# A minibinder against a bacterial glyoxalase

The site on this bacterial glyoxalase posed a mixed chemical problem. A loop running from Gly94 to Pro101 offered exposed backbone groups alongside the nonpolar side chains of Val96 and Ile98, with Asp91 and Asp99 toward either end. Nearby, Leu72 lay between two arginines. A binder had to cover the greasy surface while accommodating both backbone and charge.

Target sequence: MASDDDRIVGLDHVQIPIPAGGEDAVRTFYGGLVGLTEVPKPAPLVVLGGCWFAGKGVALHFGVEEDFRPSLRAHVALLVDDLEGLRAKLDAAGVVTIDDPMPIGVRRFYTTDPMGNRLELVDVRDGGFTVR

Starting binder, 92 residues: MKIEDLSLDDGIVLNAKSLSNARIQIEEEDGEYIARVWAKLNGQSIILFLPASSSDDGKINAFSNFTIRSKKYSAKIYEEDGKFVISLEELK

This is the structural model for those sequences.
Amino acid sequence: MASDDDRIVGLDHVQIPIPAGGEDAVRTFYGGLVGLTEVPKPAPLVVLGGCWFAGKGVALHFGVEEDFRPSLRAHVALLVDDLEGLRAKLDAAGVVTIDDPMPIGVRRFYTTDPMGNRLELVDVRDGGFTVR
Amino acid sequence: MKIEDLSLDDGIVLNAKSLSNARIQIEEEDGEYIARVWAKLNGQSIILFLPASSSDDGKINAFSNFTIRSKKYSAKIYEEDGKFVISLEELK
Repeated sequence: MASDDDRIVGLDHVQIPIPAGGEDAVRTFYGGLVGLTEVPKPAPLVVLGGCWFAGKGVALHFGVEEDFRPSLRAHVALLVDDLEGLRAKLDAAGVVTIDDPMPIGVRRFYTTDPMGNRLELVDVRDGGFTVR
Repeated sequence: MKIEDLSLDDGIVLNAKSLSNARIQIEEEDGEYIARVWAKLNGQSIILFLPASSSDDGKINAFSNFTIRSKKYSAKIYEEDGKFVISLEELK
């Protein structure tokens, strides 16, 4: 029998809140610029609004939240295989890219999505135990 | 606790000719502060976040470096004469 430490085996998805009507902004930003692929929601959930996206080893569920307000601290960190290339793509599209305010030897930068949610982008080589 | 949203008429001074239409949201949780700024930079809408801290006298300071369209900036928020000042310096 596996120990309690072995029972969690991975991250299935992250729920990210958006305002009602934010779906097209999600598609433009996370689909068009970040490079995730929209995947269909199950039919019973379509009436709730929102949209789902997937990439290699990542799933983001953008859910409509009444009285939406971006979180002060909570955010997603995504691993990127060409960090400088993604930063240049966002920069050329007029998206603000923000320098790491607390350098800890991890190659990363921050941005905000169109709703104001913070997003952290981390060089895939620096993921995991390099964060202190 | 939450710090209120601020606008130009509610105690914000823009110390940068390139900024207009600014709104600041400063929030505190567990002794950590963050400032979010919605503004126009040379007519383009931007959203920034700036990590912030409070000095011993309760005044908020925030700063961040950012890049947009290959231009680099240093942004600061500080308090002066009872108002928040947003200053912006283009780097290089």

All structures and binding outcomes here were predicted from models of the complex, and none was measured. Each mutant was made from the best design so far, the incumbent, and compared with it. Mutations always refer to the binder.

At the start, the binder's strand 6 paired with the target's backbone at Thr97 and Asp99, and the following loop reached Asp91. Strand 4 supplied nonpolar side chains, while strands 2 and 3 faced target Leu72.

## Strand 6 and the flanking contacts

With F66Y and R69Q together, predicted binding was far weaker. Binder Phe66 had rested on target Val96 and Ile98, and binder Arg69 had hydrogen-bonded to Asp91 and Ala92. The mutant could not be placed reliably. A new hydroxyl may have suited the nonpolar patch poorly, but the two mutations could not be separated.

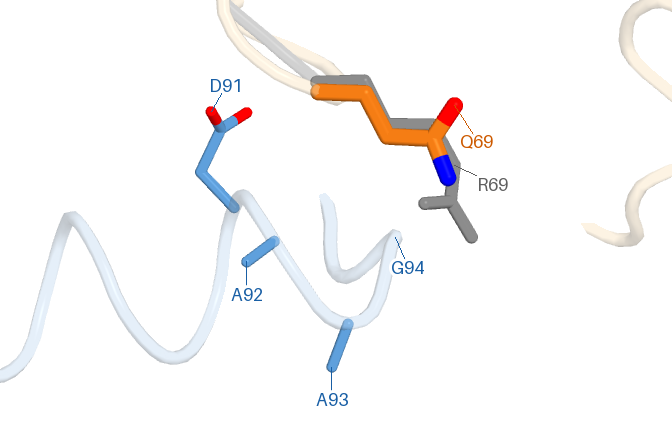
R69Q near target Asp91, Ala92, Ala93 and Gly94, with the old side chain gray, the new one orange and the target blue. Here and below, any dashes link polar atoms that lie close in one sampled model; the discussion ignores those that don't recur across predictions.

The I34V and F66E mutant was predicted to bind far more weakly, again without a dependable pose. Valine shortened a side chain that had touched target Leu72, and glutamate brought charge to the position covering Val96 and Ile98. Burying a carboxylate is costly, making F66E the likelier cause.

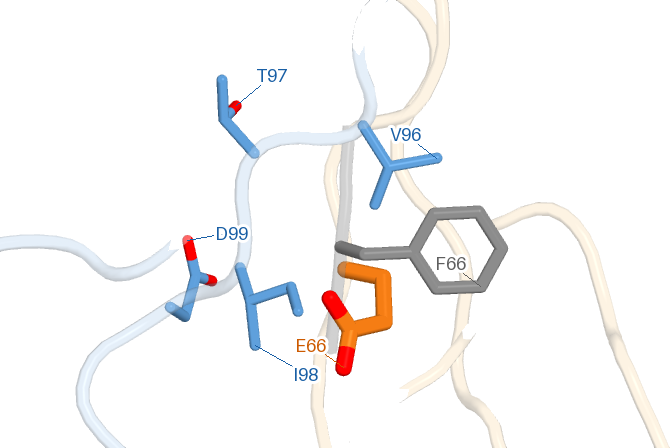
F66E, laid onto the earlier design's pose, near target Val96, Thr97, Ile98 and Asp99.

K2Q with E27L left computed binding about the same. Gln2 no longer contacted target Arg69, removing the like-charge approach made by Lys2. Leu27 kept the contact with Leu72 but gave up Glu27's salt bridge to that same arginine. The two electrostatic effects may have cancelled, or both may have been small.

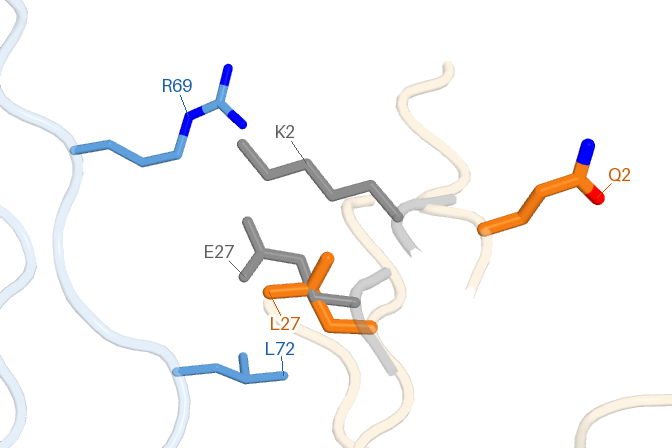
E27L and K2Q beside target Arg69 and Leu72.

Predicted affinity was essentially unchanged by D30Y and N65D. Binder loop position 30 made no lasting target contact with either residue. On strand 6, Asp65 brought a negative charge close to target Asp99 but preserved their backbone hydrogen bond, which apparently mattered more than the side chain.

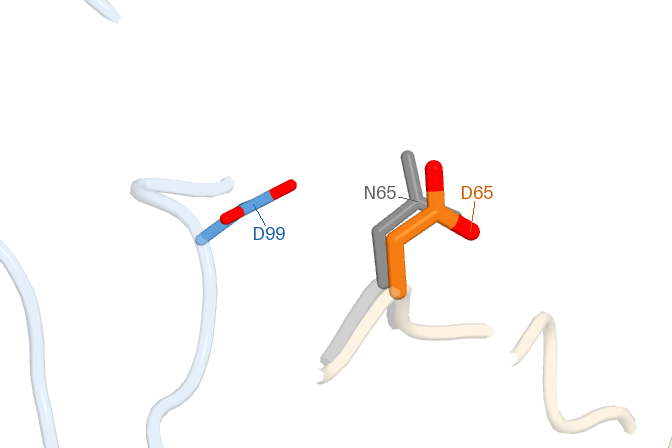
N65D beside target Asp99.

For T67I with R69S, computed binding went down. Binder Ile67 retained the backbone pairing with target Thr97. Ser69 kept one hydrogen bond to Asp91 but lost the backbone-to-backbone bond there, along with the contacts to Ala92 and Gly94. A new salt bridge from binder Lys72 to target Asp99 evidently did not compensate, although neither mutation was tested alone.

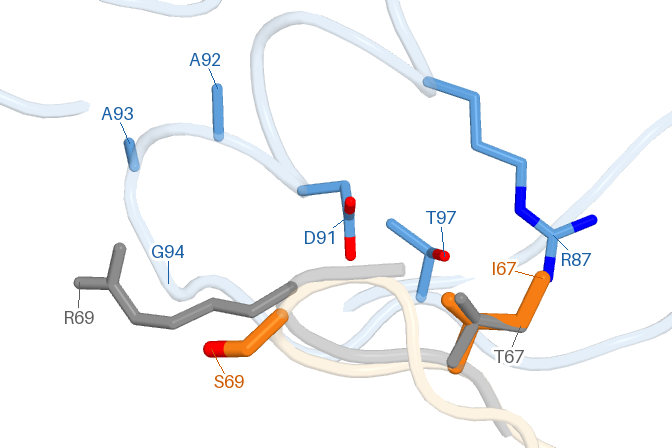
T67I and R69S near target Arg87, Asp91, Ala92, Ala93, Gly94 and Thr97.

## Strand 4 and the contacts around Asp91

F49P alone was expected to reduce affinity. Binder Phe49, on strand 4, had spanned target Ile98, Tyr110, Thr112 and Arg118, whereas proline reached only Ile98 and Thr112. Binder Ile47 gained contacts, but those of Leu48 and Pro51 disappeared, as did the Asn65 backbone bond to target Asp99. Proline both removed a broad ring and lacked an amide hydrogen, so it may have disturbed the strand too.

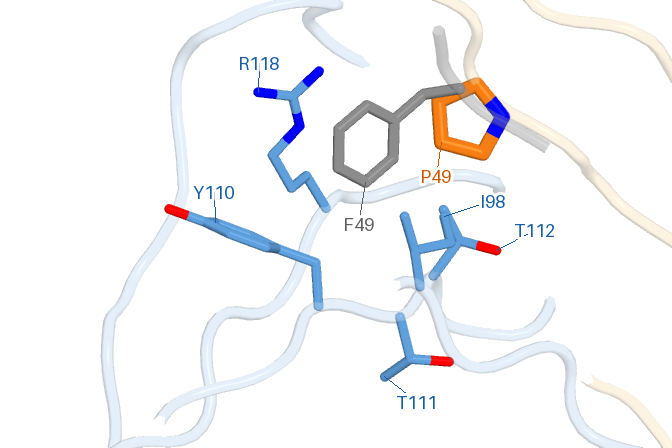
F49P near target Ile98, Tyr110, Thr111, Thr112 and Arg118.

Combining F49E with T67Y made predicted binding far weaker. No trustworthy complex emerged. Glutamate replaced the ring with a charge over largely uncharged surface, despite the nearby target Arg118, while tyrosine added bulk opposite Thr97. Either could have contributed.

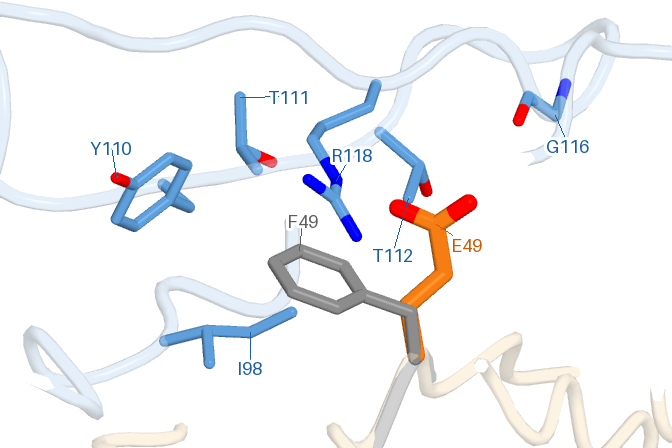
F49E, laid onto the earlier design's pose, near target Ile98, Tyr110, Thr111, Thr112, Gly116 and Arg118.

S70R made little difference to predicted affinity. In the loop after strand 6, binder Arg70 kept the backbone hydrogen bond to target Asp91 but lost the one from serine's side chain, and formed no salt bridge. Binder Ile68 gained a backbone bond to Asp91, perhaps offsetting the loss.

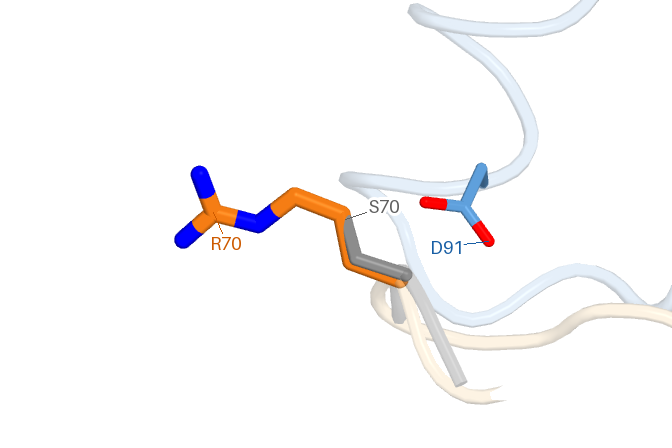
S70R beside target Asp91.

Computed binding also held level with R69F. Binder Phe69 preserved both backbone bonds to target Asp91 and lay against Ala92, Ala93 and Gly94. The hydrogen bond to Ala92 went, as did the one from binder Gln44 to Gly94. The position therefore seemed to need a well-placed backbone more than a positive charge.

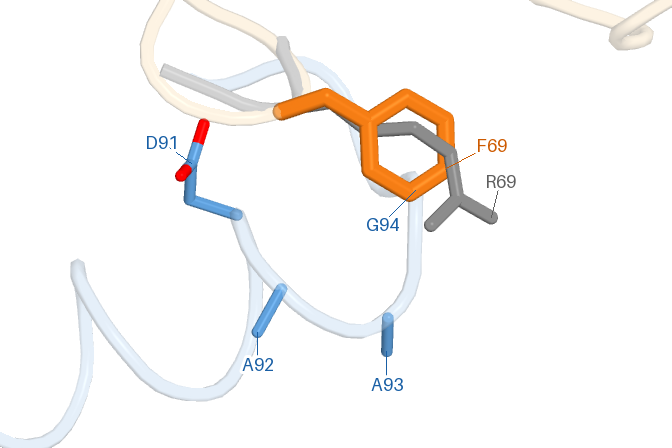
R69F near target Asp91, Ala92, Ala93 and Gly94.

The F49G and F66L mutant was predicted to bind much more weakly. It lacked both aromatic rings that had met target Ile98, and its position on the target was uncertain. Glycine offered no side chain and leucine a smaller one, so lost nonpolar coverage was a plausible explanation.

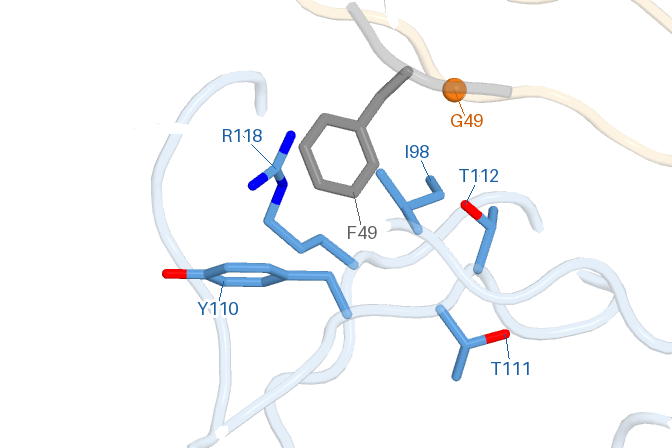
F49G near target Ile98, Tyr110, Thr111, Thr112 and Arg118.

Predicted affinity was far lower for S64D with I68L, both on strand 6. Binder Leu68 still touched target Gly94 and Val96 and added Val95, while Asp64 grazed Ile98, Asp99 and Pro101. However, the backbone pairings of binder Asn65 with Asp99 and binder Arg69 with Asp91 both vanished. Repulsion between Asp64 and target Asp99, or leucine's different branching, may have unseated the strand.

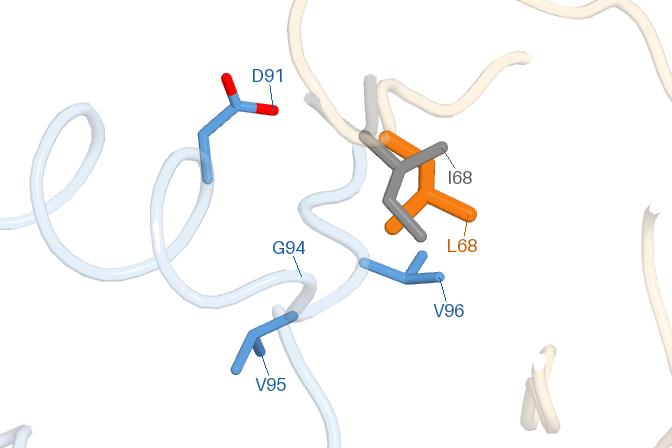
I68L near target Asp91, Gly94, Val95 and Val96.

## The Leu72 face and neighboring positions

Q25D was expected to enhance affinity, and this mutant became the incumbent. On strand 2, Gln25 had only brushed target Arg69. The shorter Asp25 settled against Leu72, and binder Glu4 gained a salt bridge to target Arg69. Added negative charge may have suited this arginine-flanked region, although Asp25 formed no salt bridge itself.

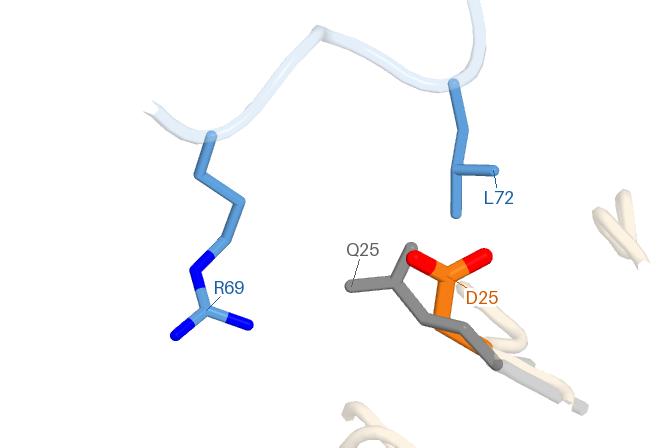
Q25D beside target Arg69 and Leu72.

With S7E and L50F added, predicted binding was stronger, and both were carried forward with Q25D. Neither loop position 7 nor strand 4 position 50 contacted the target steadily, before or after. Elsewhere, binder Arg36 gained a hydrogen bond to the backbone of target Gly116, Ile47 reached Pro114 and Pro51 reached Ile98, while the Glu4 salt bridge disappeared. The effect was presumably indirect and could not be assigned to either mutation.

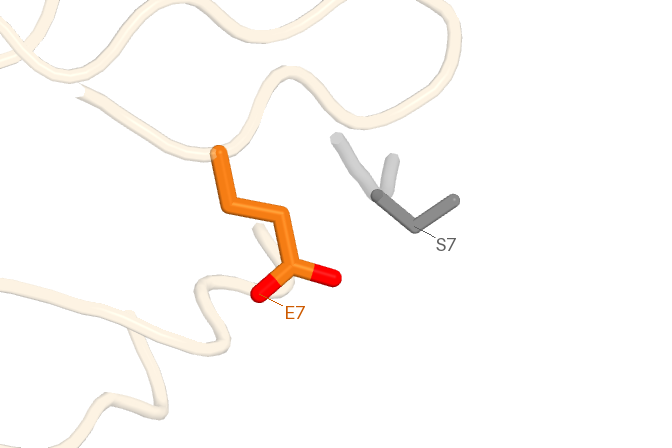
S7E, with the old binder laid onto the new pose and no target residue close enough to be drawn.

R36N and S70G together lowered computed binding. From strand 3, binder Arg36 had hydrogen-bonded to the backbones of target Pro70, Ser71 and Gly116, whereas Asn36 merely touched Leu72. Gly70 kept its backbone bond to Asp91 but lacked serine's hydroxyl, and binder Ile47, Pro51 and Ala52 lost contacts. Since S70R had been tolerated, the lost reach at position 36 seemed the likelier cause.

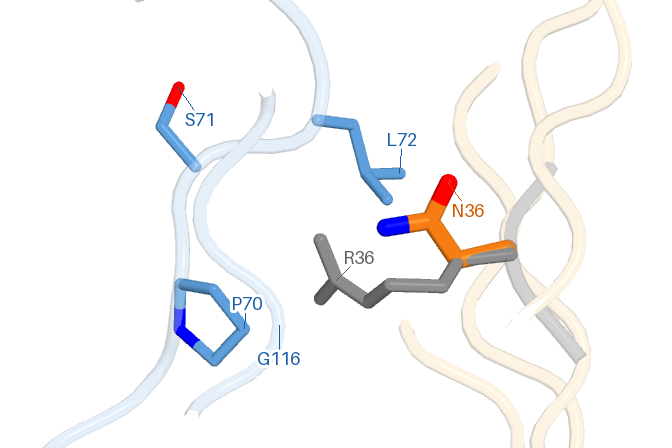
R36N near target Pro70, Ser71, Leu72 and Gly116.

For E27W with F66M, predicted affinity fell sharply. The model gave no credible arrangement of the pair. Binder Glu27 had by then only skimmed target Leu72 and Arg73, so tryptophan added bulk at the rim, while flexible methionine replaced the flat ring over Val96 and Ile98. Loss of Phe66 was a recurring suspect, though never isolated.

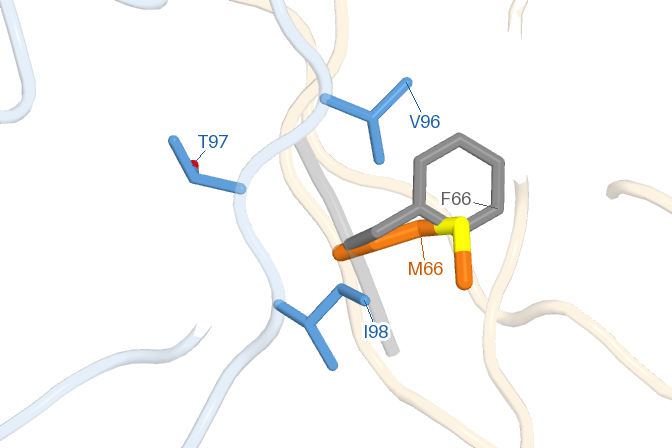
F66M near target Val96, Thr97 and Ile98.

The conservative pair E27D and R36K was predicted to bind more weakly. Binder Asp27 remained marginal to the interface. Lys36 kept the hydrogen bonds to target Ser71 and Gly116 but lost Pro70, and binder Trp38, Ile47 and Pro51 each lost a contact. This suggested that positive charge alone could not replace arginine's broad, multiply donating guanidinium group.

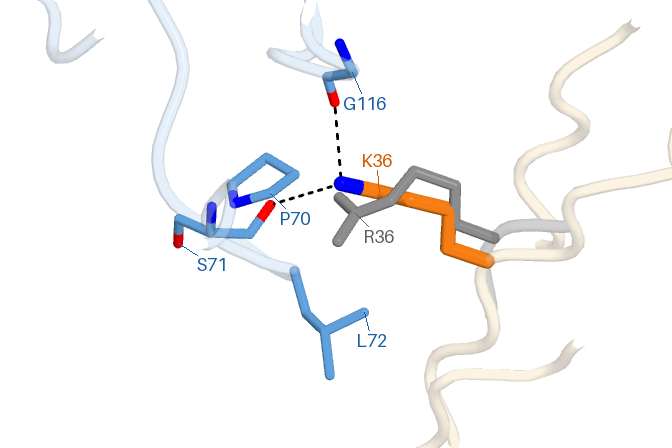
R36K near target Pro70, Ser71, Leu72 and Gly116.

I26V with I34V produced no clear change in predicted binding. Binder Val26 still barely reached target Leu72, Val34 maintained contact with Leu72 and Arg73, and Phe49 regained contact with Ile98. This tolerance strengthened the suspicion that F66E had been the problem in the earlier I34V mutant.

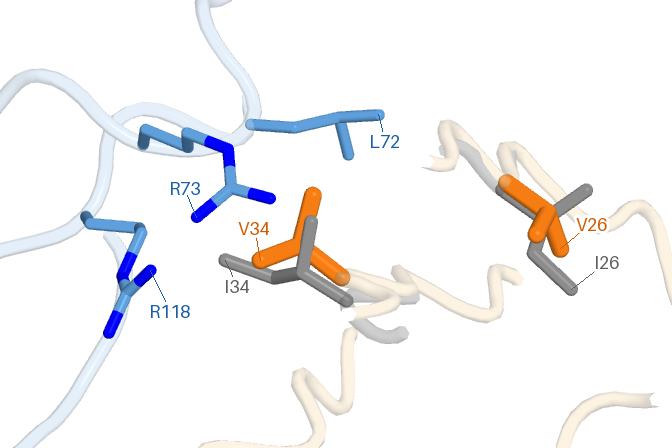
I34V and I26V near target Leu72, Arg73 and Arg118.

## The Gly94–Val96 patch

Computed binding stayed about level with I34S and I68F. Binder Ser34 touched target Leu72 but no longer Arg73. Phe68 covered Gly94 and Val96 as isoleucine had, though it lost the backbone bond to Asp91. Binder Arg69 and Gln44 also lost a hydrogen bond each, while Leu48 shifted from Val96 to Ile98 and Ile47 gained Gly116. The contacts did not clearly explain why these losses were tolerated.

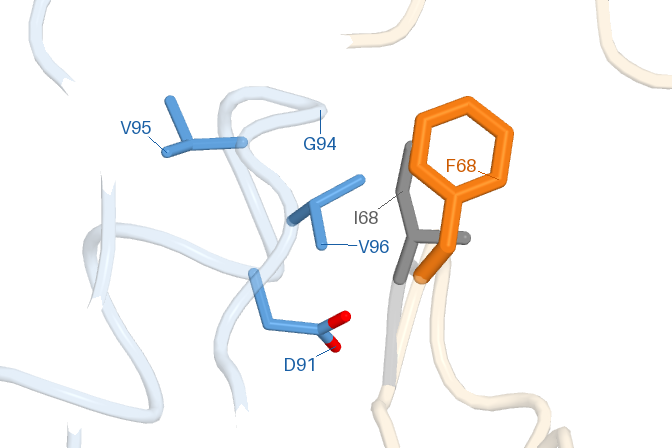
I68F near target Asp91, Gly94, Val95 and Val96.

I68H alone was predicted to bind about as tightly as the incumbent. Binder His68 kept the contacts with target Gly94 and Val96 and hydrogen-bonded to the Gly94 backbone. That bond may have partly offset those lost from position 68 and binder Arg69 to Asp91, and from Gln44 to Gly94.

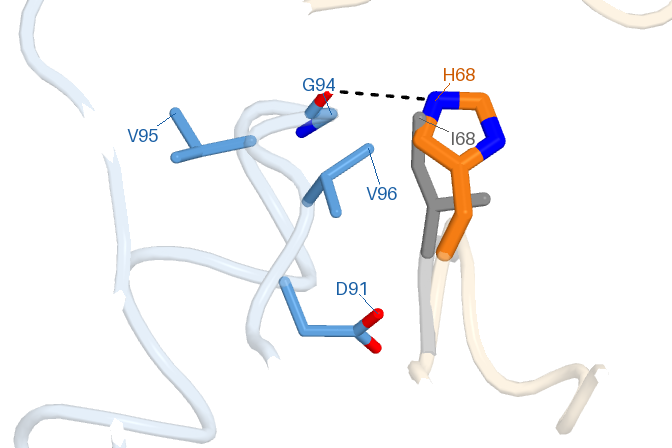
I68H near target Asp91, Gly94, Val95 and Val96.

## What this target wants from a binder

The best design carried S7E, Q25D and L50F. It had a confidently modeled interface and was predicted to bind far more tightly than the starting design.

Final sequence: MKIEDLELDDGIVLNAKSLSNARIDIEEEDGEYIARVWAKLNGQSIILFFPASSSDDGKINAFSNFTIRSKKYSAKIYEEDGKFVISLEELK

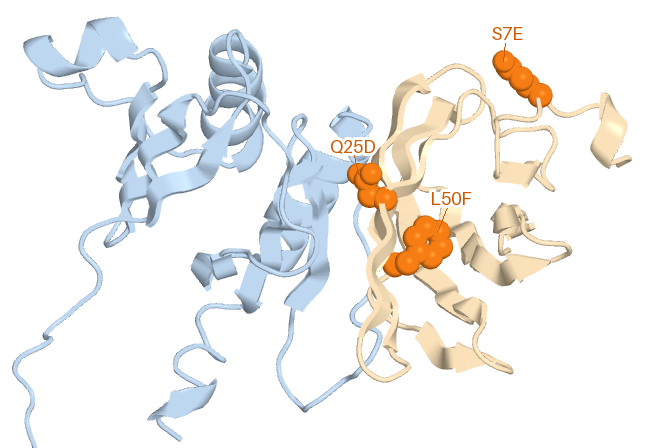
The final complex, with the target pale blue, the binder pale orange and the side chains that differ from the start as orange spheres.

The predictions favor a binder strand that pairs with the backbones of target Thr97 and Asp99 through positions 65 and 67, followed by a loop whose backbone meets Asp91 at 69 and 70. Side chains were fairly negotiable here: Asp65, Phe69 and Arg70 were each tolerated.

They also favor broad nonpolar coverage. Binder Phe66, supported by Ile46 and Leu48, covered the Val96–Ile98 patch, while Phe49 ended up against target Leu72, Thr112 and Arg118. Every mutant lacking either phenylalanine had lower predicted affinity, although only F49P was tested alone. Position 68 accepted isoleucine, phenylalanine or histidine, and position 34 tolerated smaller residues.

On the Leu72 face, the predictions favor aspartate at binder position 25 and arginine at 36, where it could reach several target backbone groups. Glu7 and Phe50 are best kept as a pair, since their contributions were not separated. They argue against replacing the rings at 49 and 66, shortening Arg36, or combining changes that break the backbone pairing at both ends of strand 6.